# Designing a minibinder against a DUF2147 protein

The target, a DUF2147 domain-containing protein from Alphaproteobacteria, presents a stretch of β-strand backbone flanked by polar, charged and hydrophobic side chains. A binder has to satisfy that backbone's hydrogen-bonding groups while fitting the mixed surface around it. All structures and outcomes here were computed, and none was measured in an experiment.

Target sequence: MILRAFRSACAALCLALGAISAAQAAEPTGTWLTQNGDAHIRIAKCGTGMCGTIVWLRDPVDPTTGEAPIDMRNPDPSKRGRKVMGLRIFAMTPDNNGAYSGPIYSTDDGNTYPAKITLRPDEYLEIQGCSGSVCGKELWRKVE

Starting 64-residue binder: MKVDLEEARRLVMDPEFKEFLREQGWEVTVSPENVEDVDPLDAYKVIRTPFGLEIVEEYRRYKQ

In silico complex, binder last:
């Protein structure tokens, strides 16, 4: 009878709604290996955005000092004593295109770049950073 | 080994270098695309930070 077919259709619709939620763009959270292999970056929600923090370094000891690497290239002299390990390098906000955008800090040169992160279907994370009219893109791979 | 500012400027404008990078999973773009020149410091900062000097050295060998 029509009433029993209706109950079965309601159950299917509920499952379809769950699948729609799962099909929404995956968030770029997790721990990511940088393209050159130098660091792991943990990306996690922070407010309405995404924050990236250095959580692993391939070279955890500076060979010239024998100490943990510090943020020595920072343009602010008062910040140069900060350890690279644990440093937040970005706090990005959602953009209108389903990605996250905002400045990213590089300990390699002490510069901050406008940047965009986009999760690819092949599970690489695209990081596009810019300085003036020049932009570079690299791929980060999920750790594990 | 180093990359100087003028070399960095030339490389980011060079279609062959851009294709070499793309084959490695990297990309460099200049915006707007029809710009005739770029600030050498901007080119240097981008090339140095994402790629390191080893990528430029690999390209130099590729060109030999």

At the start, binder residues E27, T29 and S31 paired backbone to backbone with target K137, C135 and S133, while the binder's third helix lay against target S131, V134, Y113 and E138. Each variant was made from the best design so far, called the parent. All mutations are in the binder.

## 1. G25R and E27D

With G25R and E27D, the binder was predicted to grip the target far more loosely than the parent. Loop residue G25 had only grazed target Q35 and L139, while strand residue E27 formed a salt bridge with target K137. The variant had no reliable bound structure. Aspartate may have been too short for the bridge, or the loop may have needed glycine's flexibility.

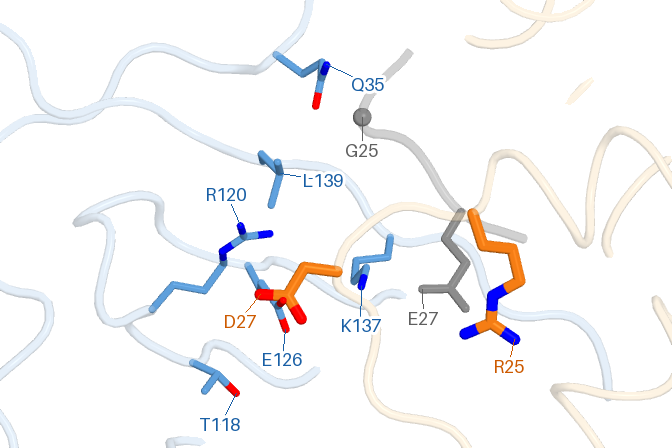
E27D and G25R overlaid on the parent's pose near target Q35, K137 and L139, with old side chains gray, new ones orange and target residues blue. These views use one predicted model apiece and draw its polar contacts as dashes; the text goes by what most predictions agree on, which may be fewer bonds.

## 2. D42L

The computed consequence of D42L for complex formation was a large loss. In the third helix, D42 had rested against target S131 and hydrogen-bonded to it. Leucine is similar in size but cannot accept a side-chain hydrogen bond, which may explain why no convincing complex emerged.

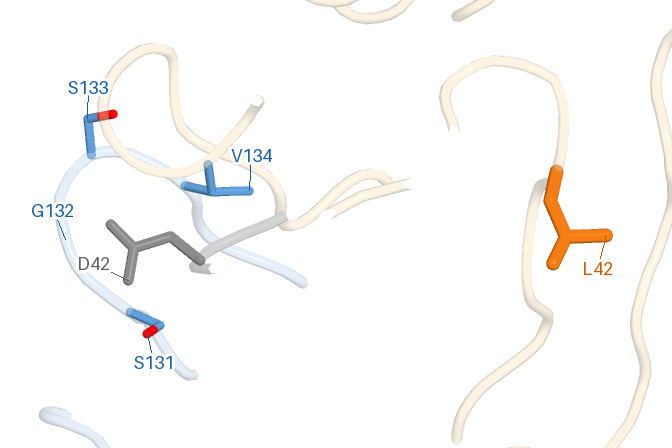
D42L overlaid on the parent's pose beside target S131 and V134.

## 3. W26H and T29V

W26H and T29V were examined together, and predicted binding was greatly diminished. Loop residue W26 had lain against target Q35 and E138, and strand residue T29 had paired with target C135 through its backbone. The variant could not be placed with confidence. Histidine offers less surface than tryptophan and valine lacks threonine's hydroxyl, but neither change was tested alone.

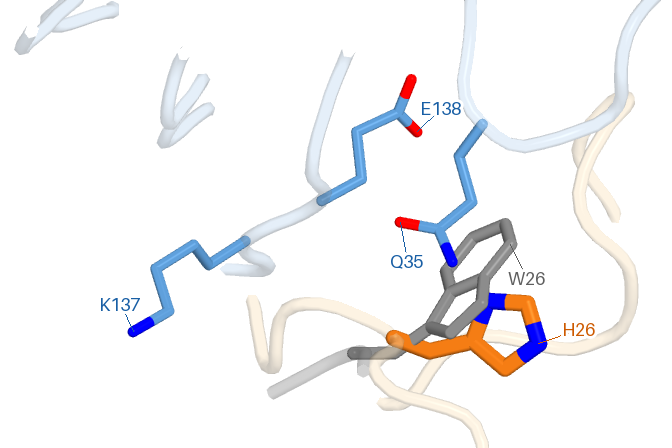
W26H overlaid on the parent's pose near target Q35, K137 and E138.

## 4. Q24S

In silico, the Q24S variant's affinity declined sharply. Q24, in the second helix, had hydrogen-bonded to target Q35 through its backbone. Serine could in principle do the same, so the contacts did not explain the lack of a dependable binding mode.

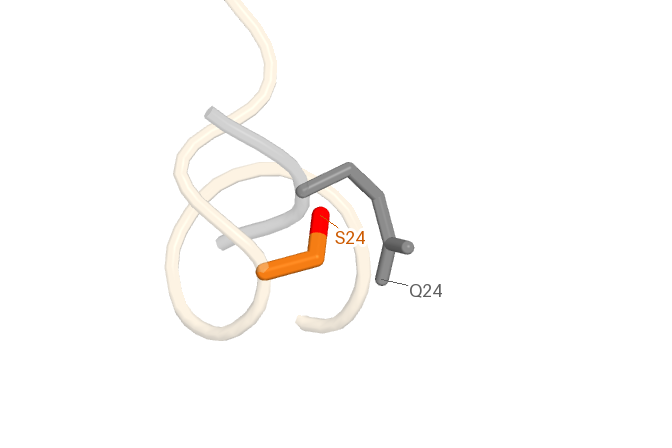
Q24S overlaid on the parent's pose, with no target residue close enough to draw.

## 5. K45R

Following K45R, the modelled complex showed greatly improved binding. In the third helix, lysine had touched target Y113, whereas arginine reached both Y113 and S131. Binder V30 and D42 gained contact with target V134, and binder P32 with target S133, although binder V38 left V134. The charge was unchanged, so the broader, flatter end of arginine probably seated the helix better. This variant became the parent.

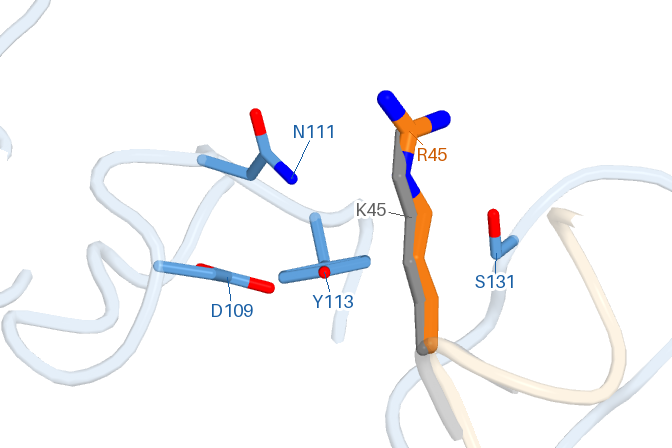
K45R beside target Y113 and S131.

## 6. E27Q

E27Q gave a worse predicted binder. Glutamine kept the backbone pairing with target K137 but replaced the salt bridge with a neutral hydrogen bond. Binder V30 and P32 also lost their contacts. Since the side chains are nearly identical in shape, the negative charge probably mattered.

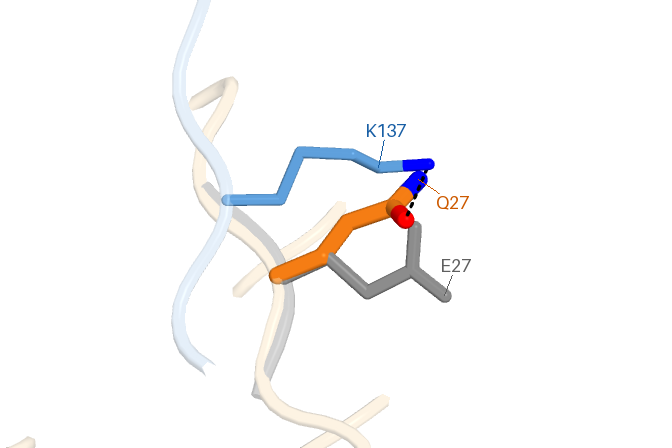
E27Q beside target K137.

## 7. Q24N and T49V

Once Q24N and T49V were made, the binder was expected to grip more tightly than the parent. N24 kept the backbone hydrogen bond to target Q35. In the third helix, T49 had merely brushed target D108, whereas V49 settled against target Y113. Binder R48 lost a salt bridge with target D109 and came near the like-charged target R73. Hydrophobic contact with the tyrosine may have outweighed that cost, though neither mutation was isolated. Both were carried forward.

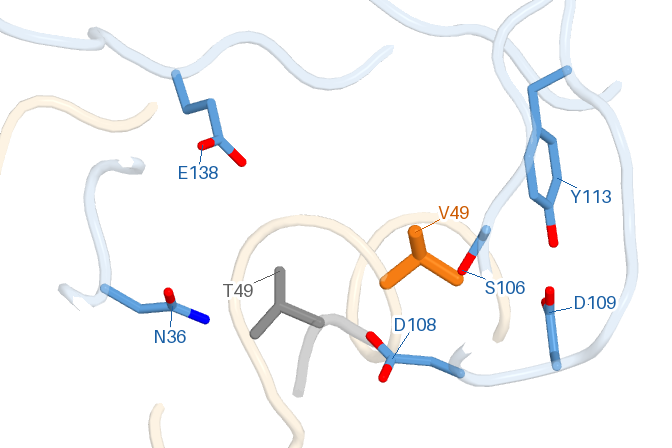
T49V among target S106, D108, D109 and Y113.

## 8. D42L

Repeated on the new parent, D42L caused a large computed loss in complex formation. D42 had touched target V134 as well as hydrogen-bonding to target S131. Even with that hydrophobic neighbor, leucine again gave no credible complex, supporting a need for a polar partner to the serine.

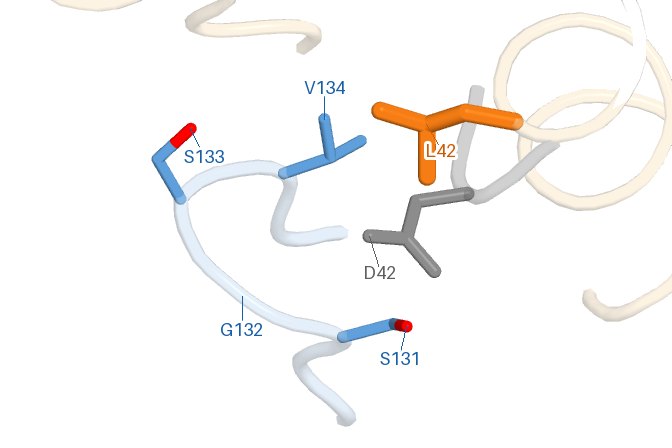
D42L near target S131, G132, S133 and V134.

## 9. E27Y and S31L

Predicted binding was greatly diminished by E27Y with S31L. Both positions kept their backbone pairing. Y27 lay against target K137 without a salt bridge, loop residue L31 added contact with target S133, and binder W26 reached target N36. Losing the charge was a plausible cause, given E27Q, but leucine may have contributed.

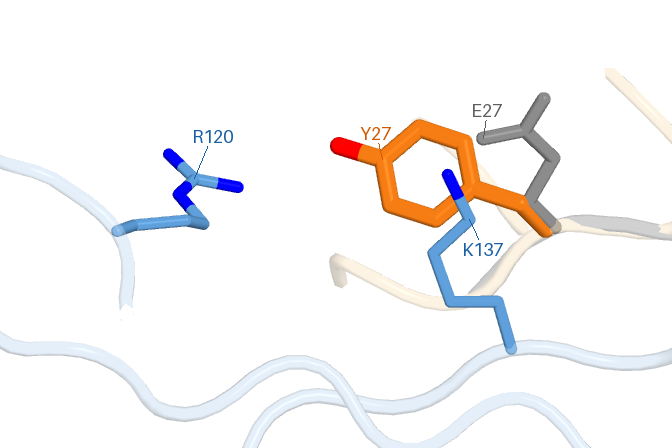
E27Y near target R120 and K137.

## 10. N24Y

The N24Y variant's computed affinity declined relative to the parent. Tyrosine kept the backbone hydrogen bond to target Q35 and added no contact, while neighboring binder G25 lost its own bond to Q35. The bulky ring may have disturbed the turn out of the second helix.

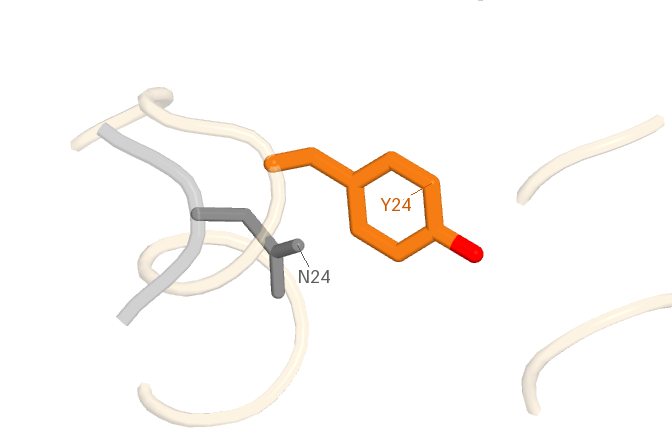
N24Y, with no target residue close enough to draw.

## 11. V28I and V49A

Following V28I and V49A, the modelled complex showed impaired binding. Strand position 28 stayed at the margin of target V134 and C135. A49 lost valine's contact with target Y113, and binder R48 lost a hydrogen bond to the backbone of target D108. Alanine was probably too small to reach the ring, though its effect was not separated from that of V28I.

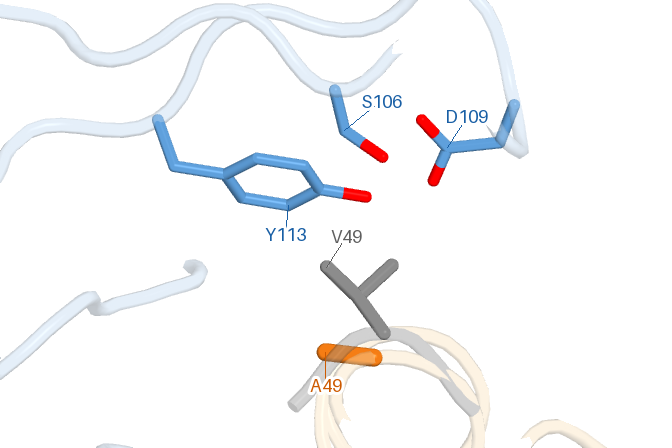
V49A near target S106, D109 and Y113.

## 12. V28Y

V28Y brought no clear change in predicted binding. Like valine, tyrosine only skimmed target V134, C135 and G136. Binder V12 and V38 gained contact with V134, while binder N24, V30 and P32 lost contacts. These shifts may have cancelled out, and the parent was kept.

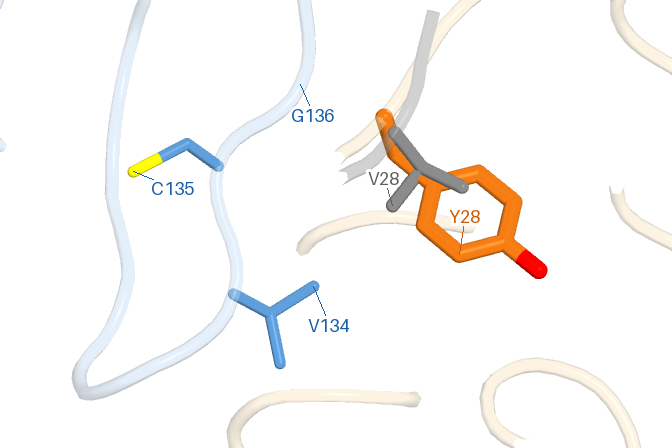
V28Y beside target V134, C135 and G136.

## 13. V30I

With V30I, the binder was predicted to hold the target far more loosely. This strand position still touched target V134, but binder N24, G25 and W26 all lost hold of target Q35. W26 gained contact with target G136 and K137, and binder R48 regained its salt bridge with target D109. Isoleucine's extra carbon may have shifted the strand and pulled the preceding loop away.

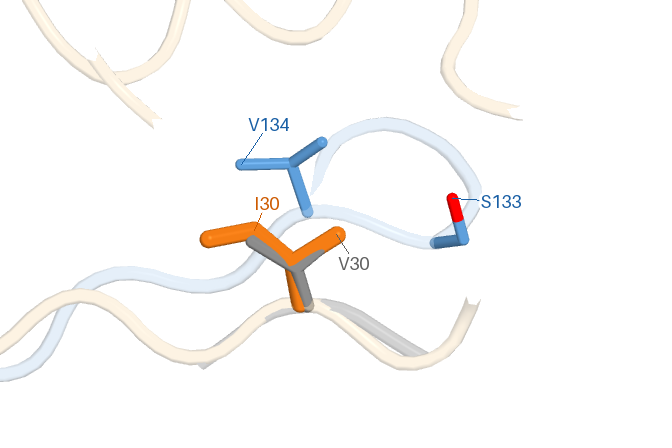
V30I beside target S133 and V134.

## 14. V30L and R45E

For V30L with R45E, the computed consequence was a large loss, with no trustworthy bound structure. V30 had rested on target V134, and R45 on target Y113 and S131. Glutamate may have been repelled by nearby target D109, or leucine may have fitted poorly against V134.

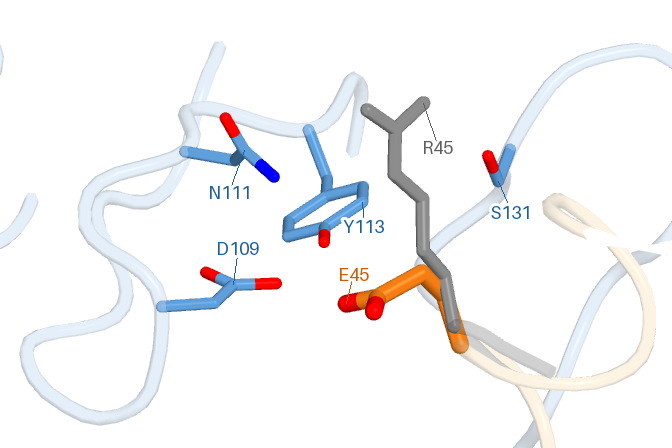
R45E overlaid on the parent's pose near target D109, Y113 and S131.

## 15. P50F

P50F enhanced predicted binding. In the third helix, proline had scarcely reached target E138, whereas phenylalanine lay against target Y113 and G129. Binder V49 gained contact with target S106, although binder G25 lost its bond to target Q35 and R45 left target S131. The ring probably filled open space above the glycine, and removing proline may also have eased the helix. This variant became the parent.

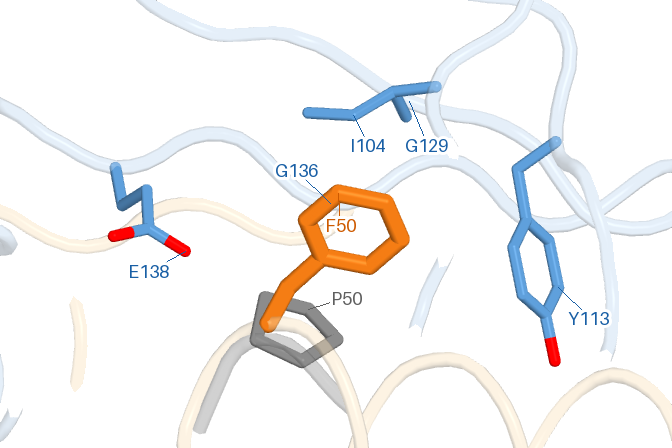
P50F near target Y113, G129 and E138.

## 16. R45Q

In silico, the R45Q variant's affinity was on par with the parent's. Glutamine preserved the contact with target Y113 and added a hydrogen bond to target S131. Positive charge therefore seemed dispensable in this parent, and a flat, polar end group may be what arginine and glutamine both offered over lysine. R45 was retained.

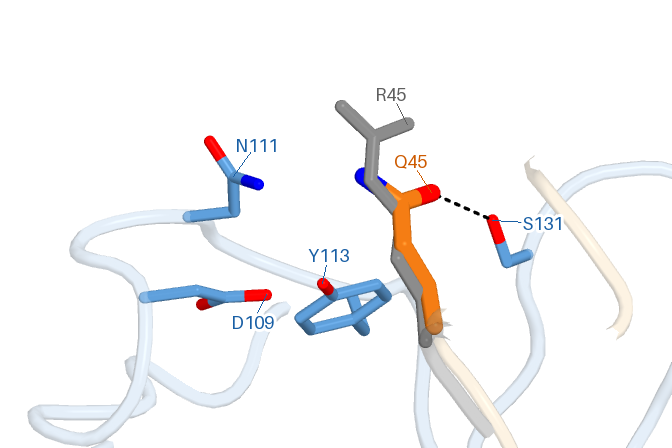
R45Q beside target Y113 and S131.

## 17. V30Y

Following V30Y, modelled binding was essentially unchanged. Tyrosine left target V134 for S133 and C135, pairing with the C135 backbone. Binder T29 gained hydrogen bonds to target Q128 and C135, while binder S31 lost its pairing with S133. Unlike isoleucine, tyrosine apparently found an equally good alternative arrangement, so size alone did not govern this position. V30 stayed.

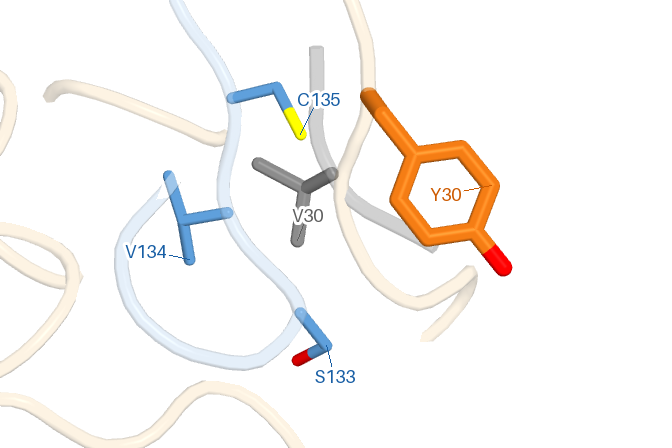
V30Y beside target S133, V134 and C135.

## 18. F50I

F50I made little difference to predicted binding. Isoleucine traded the contacts with target Y113 and G129 for target G136, K137 and E138. A sizeable hydrophobic side chain thus seemed sufficient, aromatic or not. F50 was kept.

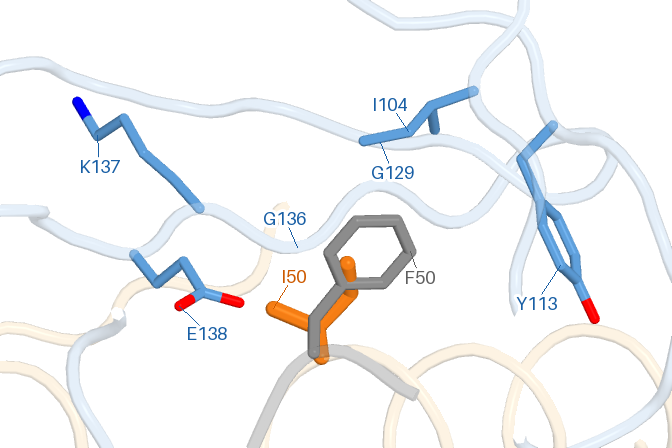
F50I among target Y113, G129, G136, K137 and E138.

## The resulting design

The best design came from variant 15 and carried Q24N, K45R, T49V and P50F. It was predicted to bind far better than the starting design, with a confidently modelled interface.

Final sequence: MKVDLEEARRLVMDPEFKEFLRENGWEVTVSPENVEDVDPLDAYRVIRVFFGLEIVEEYRRYKQ

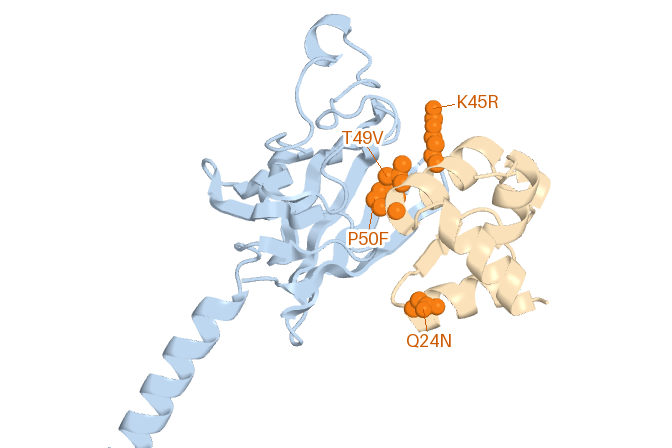
The final complex, with the target pale blue, the binder pale orange and side chains that differ from the start as orange spheres.

## What the target wants

The predictions favored a binder strand paired with target K137, C135 and S133, with glutamate at binder position 27 to meet the lysine. Ahead of that strand, N24 and W26 held target Q35. In the third helix, they favored aspartate at 42 for target S131, arginine or glutamine at 45 and valine at 49 against target Y113, and phenylalanine or isoleucine at 50. Binder V30 and V46 covered target V134, and tyrosine was tolerated at 28 and 30.

The predictions disfavored removing the charge at 27, leucine at 42, isoleucine at 30, and serine or tyrosine at 24. G25R, W26H, E27D, V28I, T29V, V30L, S31L, R45E and V49A appeared only in losing pairs, so they warrant caution, but their individual effects remain unknown.